The target was a phosphomevalonate dehydratase small subunit-like domain-containing protein from the Terrabacteria group.

Target sequence: MKKVILHGRKVVGGCSEGEALVTRDTISGWGGIDAMTGTITERRHELRGQSFKDRVLVFPGAKGSSGTSMVFHTTRLVGSAPRALIYNDMTTKAALSSVLLHVPTVTELDRDPLEVIKTGDWVKVDADNGTVEVTRK

Starting nanobody, numbered sequentially along the chain: EVQLVESGGGLVQPGGSLRLSCTASGMISSDYAMGWYRQAPGNQRELAATIYSDGTILYADSVKGRFTISRDKNTVYLQMNSLKPEDTAVYYCHLLYLDDGDEIFDYWGQGTQVTVSS

Structure prediction before any mutation:
Amino acid sequence: MKKVILHGRKVVGGCSEGEALVTRDTISGWGGIDAMTGTITERRHELRGQSFKDRVLVFPGAKGSSGTSMVFHTTRLVGSAPRALIYNDMTTKAALSSVLLHVPTVTELDRDPLEVIKTGDWVKVDADNGTVEVTRK
Amino acid sequence: EVQLVESGGGLVQPGGSLRLSCTASGMISSDYAMGWYRQAPGNQRELAATIYSDGTILYADSVKGRFTISRDKNTVYLQMNSLKPEDTAVYYCHLLYLDDGDEIFDYWGQGTQVTVSS
């Protein structure tokens, strides 16, 4: 199997790996996530009904609601959080969500992760070294 | 400095009811979550119920239909009906809020014992 390695910017250190859950839709916490299960519930979201629990969540970025950071914090408290984060846009709210989750996070990758990574791929995030290793399923 | 004042615990028979309250002293920002986590001896602390500033409510599956969380200004209430021995725990009020500087703060109450026993 061929491995692809992406290089990016550390947001939160650490190393974790898991099955990727990838979306081109932004994620909203207010009314869009069931924090108890880590399930996306927004009716028009392409991942509706899927859980990011223990997965490597790959998404374009967080849009400007403080509620999203608070819902992600709740997912950590209840044990439904993603295992690692990868996103395109470094914003204050995205960074805050990453810090509150305390999971390895990489952003500003040298290739678009939404094009390179597919849901179901095995992804190893080594945020301490700023690397994302993708193993195609 | 924000402080949480809890009340309402006690001893009750199975099938009984209790109402917990928690008041946050001080100003609460417009972005917060407030609710109750519980911890039985030997277990990890778990969410029972929380309410967000936008009115969104979360319940643990184990309490849905039996517990109701509500809010009046800076006070939240947890009405606990049809109580079971499995609900025996220390119930901690929890406040999570975002201040004007985009910092998030966790505050925990001292805990209120709820005991459901014959």
């Amino acid at each position: 199997m061929k491995k692809v390695i992406l290089h990016g910017r550390k947001v939160v250190g650490g190393c974790s790996e898991g099955e990727a859950l990838v979306t081109r839709d932004t994620i909203s916490g207010w009314g869009g996530i069931d924090a108890m299960t880590g399930t996306i519930t927004e009716r028009r979201h392409e991942l509706r009904g899927q859980s990011f629990k223990d997965r490597v969540l790959v998404f374009p970025g967080a849009k400007g609601s403080s509620g999203t950071s608070m819902v992600f914090h709740t997912t950590r408290l209840v044990g439904s959080a993603p295992r690692a984060l990868i996103y395109n846009d470094m914003t204050t709210k995205a960074a805050l969500s990453s810090v509150l989750l305390h999971v390895p996070t990489v952003t500003e990758l040298d290739r678009d992760p939404l094009e390179v990574i597919k849901t179901g791929d095995w992804v190893k995030v080594d945020a301490d070294n700023g690397t994302v290793e993708v193993t195609r399923k | 400095e924000v402080q949480l004042v809890e009340s309402g615990g006690g001893l009750v028979q199975p099938g009984g009811s209790l109402r917990l309250s928690c008041t946050a002293s001080g100003m609460i920002s417009s972005d917060y979550a407030m609710g109750w986590y519980r911890q039985a001896p030997g277990n990890q602390r778990e969410l029972a119920a929380t309410i967000y500033s936008d009115g969104t409510i979360l319940y643990a599956d184990s309490v849905k239909g039996r517990f109701t969380i509500s809010r009046d200004k800076n006070t939240v209430y947890l009405q606990m009906n049809s109580l079971k021995p499995e609900d025996t725990a220390v119930y901690y009020c929890h406040l999570l809020y975002l201040d004007d500087g985009d910092e998030i703060f966790d505050y925990w109450g001292q805990g209120t014992q709820v005991t459901v026993s014959s």

All structures and binding outcomes described here were computed, and none was measured.

## Step 1: Y52D

The substitution Y52D in CDR2 had a strongly negative predicted effect. The tyrosine had rested against target W30, M70 and V71 and hydrogen-bonded to target T74. With aspartate, the nanobody could not be placed reliably on the target. A short, charged side chain was probably a poor substitute for a ring covering this largely nonpolar patch. The starting sequence remained the working design.

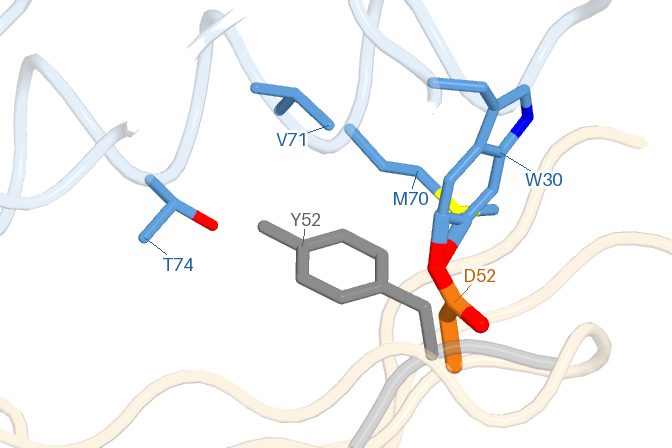
Y52D is shown with the old side chain in gray, the new one in orange, and target W30, M70, V71 and T74 in blue. Dashes in these pictures mark polar contacts in a single prediction; the discussion ignores those that don't recur across predictions.

## Step 2: D106Y

D106Y in CDR3 gave a much poorer predicted binder and was dropped. The aspartate had formed a hydrogen bond with target H73, whereas the variant yielded no dependable model of the complex. Either the loss of the carboxylate or the bulk of the ring could have been responsible.

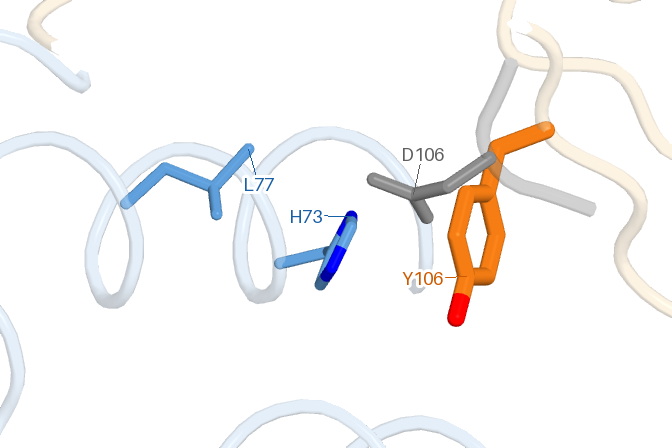
D106Y is shown beside target H73 and L77.

## Step 3: T56N

With T56N in CDR2, the nanobody was expected to be a stronger binder. Threonine had only grazed target W30 and G31, while asparagine settled against W30. Its flat amide may have fitted the tryptophan ring better than the branched threonine did. T56N entered the working design.

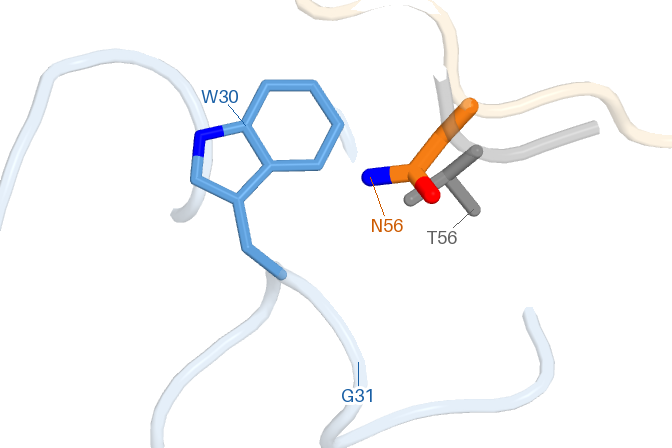
T56N is shown next to target W30 and G31.

## Step 4: L58K

The predicted effect of L58K in CDR2 was strongly negative. Leucine had made a hydrophobic contact with M36 in a target loop, and no trustworthy bound arrangement emerged with lysine. Bringing a charge against methionine likely carried a desolvation cost that nothing repaid. L58 was retained.

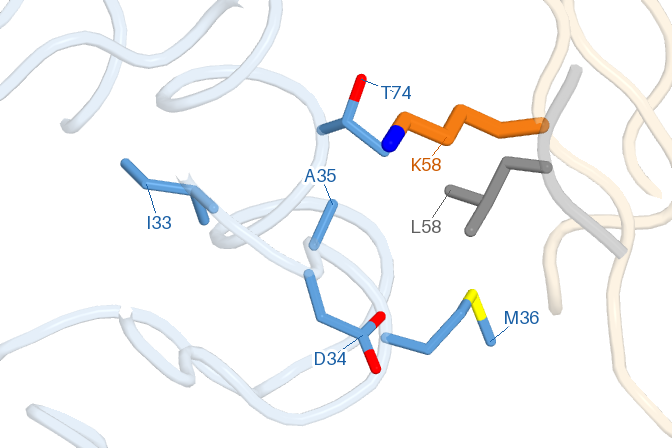
L58K is shown with target I33, D34, A35, M36 and T74.

## Step 5: Y32F

Y32F in CDR1 produced a better predicted binder. Both rings had only marginal contact with target M70, but elsewhere binder D102 came to lie against target L96, and binder framework residue W108 against target L77. Removing the hydroxyl may have helped indirectly, by changing how the nanobody sat. The working design now carried T56N and Y32F.

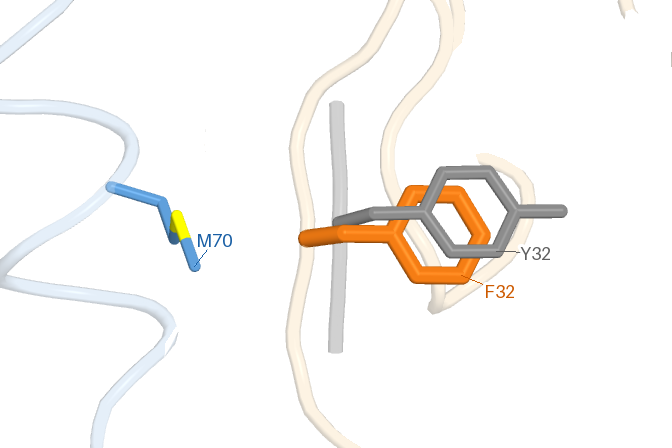
Y32F is shown near target M70.

## Step 6: L96Y

L96Y in the binder's CDR3 was expected to give a much weaker binder. Leucine had nestled against target M70, H73 and L100. Tyrosine kept the M70 and H73 contacts and added hydrogen bonds to the target's M70 backbone and T74, but it lost L100, and binder W108 left target L77. The new bonds apparently could not compensate for a poorer fit, so leucine stayed.

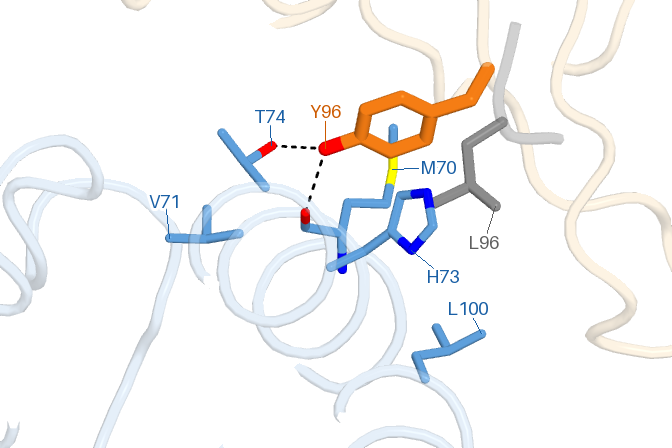
Binder L96Y is shown among target M70, V71, H73, T74 and L100.

## Step 7: I104L

I104L in CDR3 had a negative predicted effect and was set aside. Isoleucine had touched target L96 and L100, whereas leucine touched H73 and L100. Binder L96 also lost target L100, binder L98 lost target M70, and binder D102 lost target L96. Because the isomers match in size, the result suggested that the position of the branch mattered to the surrounding packing.

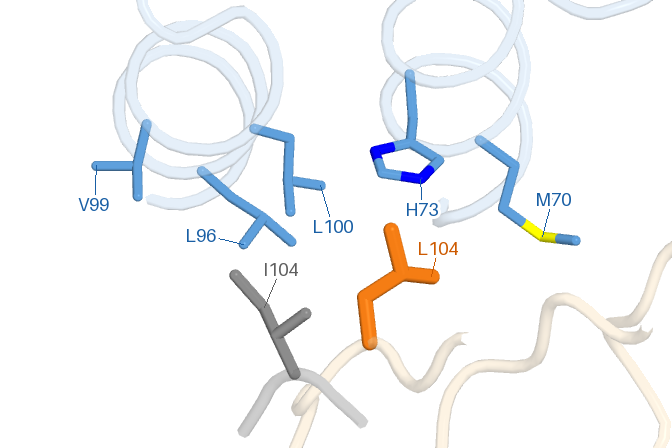
I104L is shown with target M70, H73, L96, V99 and L100.

## Step 8: Y97Q

Y97Q in CDR3 made the nanobody a much poorer predicted binder. Neither side chain did more than brush target M70, so direct contacts did not explain the result. However, binder Y52, L96 and W108 lost their respective contacts with target M70, L100 and L77. The tyrosine may have supported the shape of CDR3, and it was kept.

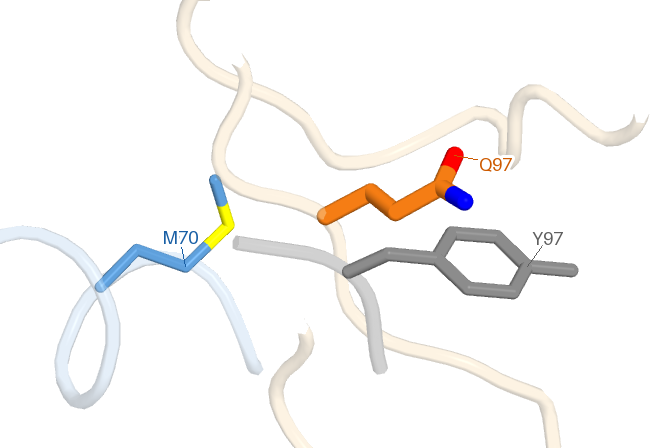
Y97Q is shown near target M70.

## Step 9: L98Y

For L98Y in CDR3, the predicted effect was strongly negative. Tyrosine preserved leucine's contacts with target S66 and M70 and also reached target L96. Binder D31 gained target M70, and binder D102 shifted from target L96 to T92. Meanwhile, binder L96 parted from target L100, and binder W108 from target L77. The larger ring seemed to win local contacts at the expense of the wider fit, and it was not adopted.

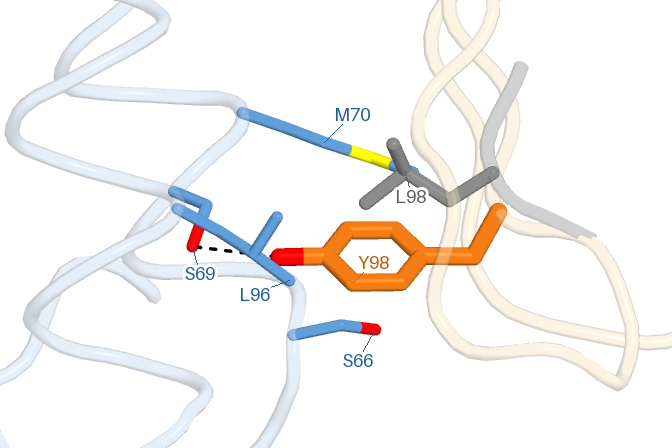
L98Y is shown with target S66, S69, M70 and L96.

## Step 10: Y52L

A much weaker binder was expected from Y52L in CDR2, which was discarded. Tyrosine's contacts with target W30, M70, V71 and T74 gave way to a complex too uncertain to interpret. As both leucine and aspartate had fared badly, unwanted charge could not be the whole explanation. The site probably needed tyrosine's ring, its hydroxyl or both.

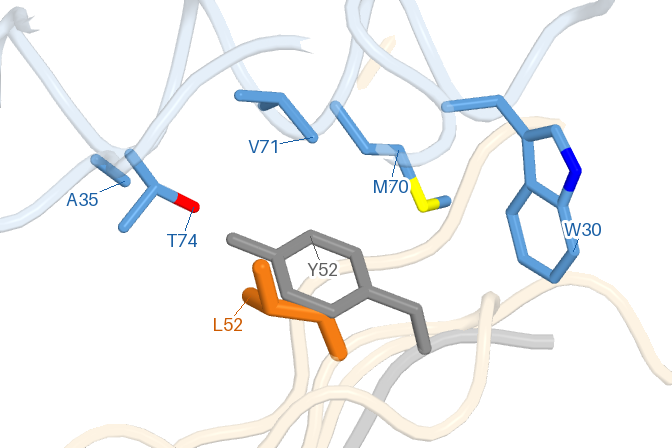
Y52L is shown among target W30, A35, M70, V71 and T74.

## Step 11: D106E

D106E in CDR3 had a positive predicted effect. Glutamate maintained the hydrogen bond to target H73, and binder H94 gained a contact with target L77. The extra methylene may have let the carboxylate hold the histidine while nearby residues settled against that helix. D106E joined T56N and Y32F in the working design.

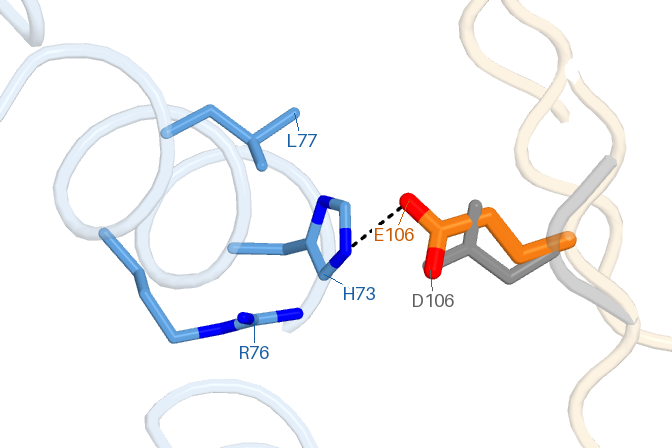
D106E is shown beside target H73, R76 and L77.

## Step 12: F32I

F32I in CDR1 yielded a poorer predicted binder. Isoleucine, like phenylalanine, only skimmed target M70, but binder L96 lost its contact with target L100. A flat ring at position 32 may have braced the binding loops better than a branched aliphatic group. The working design kept F32.

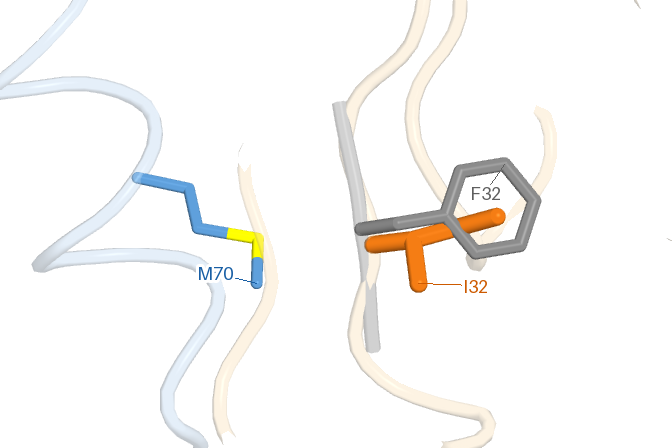
F32I is shown near target M70.

## Step 13: Y52F

With Y52F in CDR2, the design was expected to be a much weaker binder. Phenylalanine still lay against target W30, M70 and V71 and touched T74, but could not hydrogen-bond to it. Binder H94 and W108 both lost target L77, and binder L96 lost target L100. Since only the hydroxyl had been removed, its bond to T74 probably helped to position the whole interface. Y52 stayed.

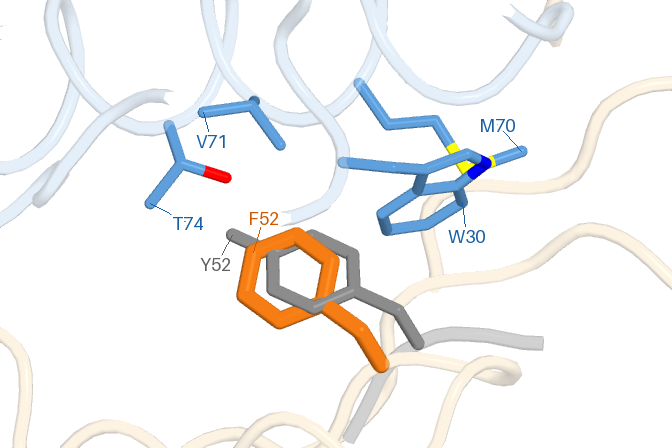
Y52F is shown with target W30, M70, V71 and T74.

## Step 14: L96T

The predicted effect of L96T in the binder's CDR3 was strongly negative. Threonine scarcely reached target M70 and H73 and no longer met L100. Although binder L98 gained target S66, binder Y52 lost target M70, and binder H94 and W108 lost target L77. Together with L96Y, this pointed to a space suited to a medium-sized nonpolar side chain, and leucine was retained.

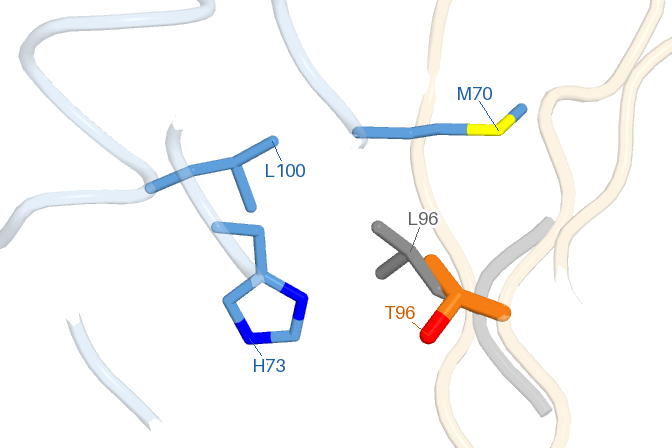
Binder L96T is shown with target M70, H73 and L100.

## Step 15: E106P

E106P in CDR3 gave a much poorer predicted binder and was not carried forward. Proline made no lasting contact with the target, so the hydrogen bond to target H73 disappeared, as did the contacts of binder H94 and W108 with target L77. As with tyrosine here, losing the carboxylate was a plausible cause, and proline may also have distorted the backbone.

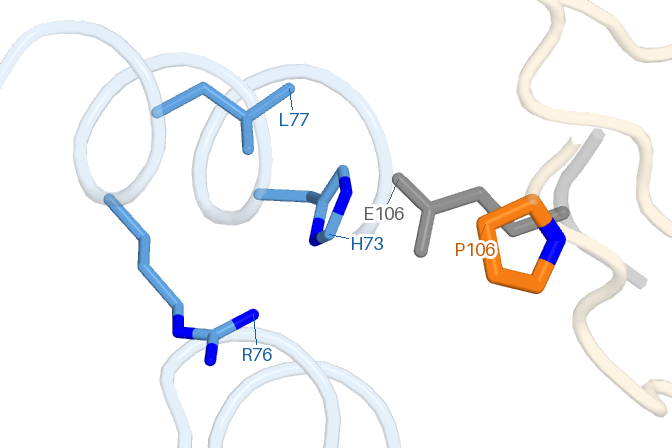
E106P is shown beside target H73, R76 and L77.

## Step 16: I104R

I104R in CDR3 had a negative predicted effect. Isoleucine had covered L96, V99 and L100 on a target helix, while arginine retained only L100. Its long, charged side chain probably matched this nonpolar surface less closely, consistent with the sensitivity to shape seen with leucine. I104 was kept.

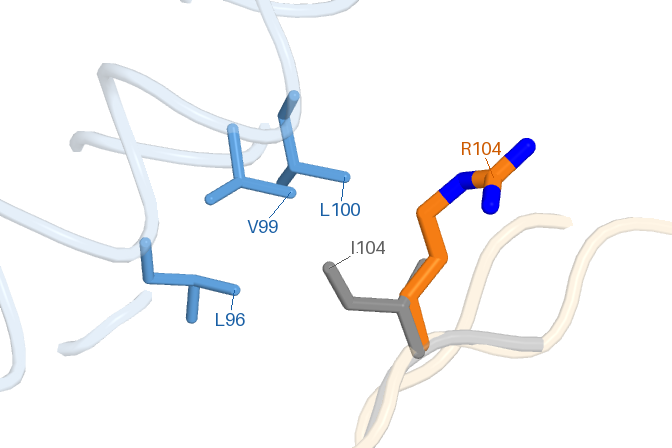
I104R is shown with target L96, V99 and L100.

## The resulting design

The best design combined Y32F, T56N and D106E. It was a much better predicted binder than the starting nanobody, although confidence in its modelled interface was only moderate.

Final sequence: EVQLVESGGGLVQPGGSLRLSCTASGMISSDFAMGWYRQAPGNQRELAATIYSDGNILYADSVKGRFTISRDKNTVYLQMNSLKPEDTAVYYCHLLYLDDGDEIFEYWGQGTQVTVSS

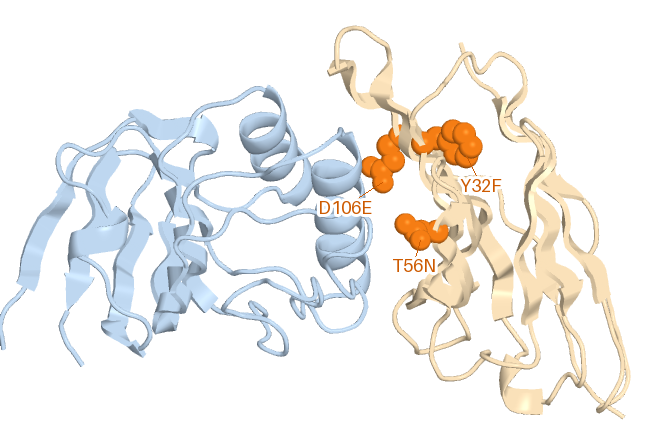
The whole final complex is shown with the target in pale blue, the binder in pale orange, and the Y32F, T56N and D106E side chains as orange spheres.

## What the predictions favored

The predictions favored closely fitted nonpolar side chains, held in register by specific hydrogen bonds. Binder position 52 called for tyrosine, with its ring against target W30, M70 and V71 and its hydroxyl bonded to T74. Position 106 called for an acidic partner for target H73, preferably glutamate.

Among the residues tried, leucine was favored at binder 58 against target M36, at binder 96 against target M70, H73 and L100, and at binder 98 against target M70. Isoleucine at 104 best suited target L96, V99 and L100. At the margins, the preferences were asparagine at 56 beside target W30, phenylalanine at 32 and tyrosine at 97, the latter two probably as structural supports.

Other modelled contacts were never tested by substitution. These included the salt bridge from binder D102 to target K93, the hydrogen bond from binder D31 to target S66, and the packing of binder Y37, H94 and W108 around target L77.

The predictions argued against putting charge at binder 52, 58 or 104, removing the hydroxyl at 52 or the carboxylate at 106, and giving up the rings at 32 or 97. They also disfavored tyrosine at 96 or 98 and threonine at 96. Extra local contacts did not pay off when packing against target L77 and L100 was lost.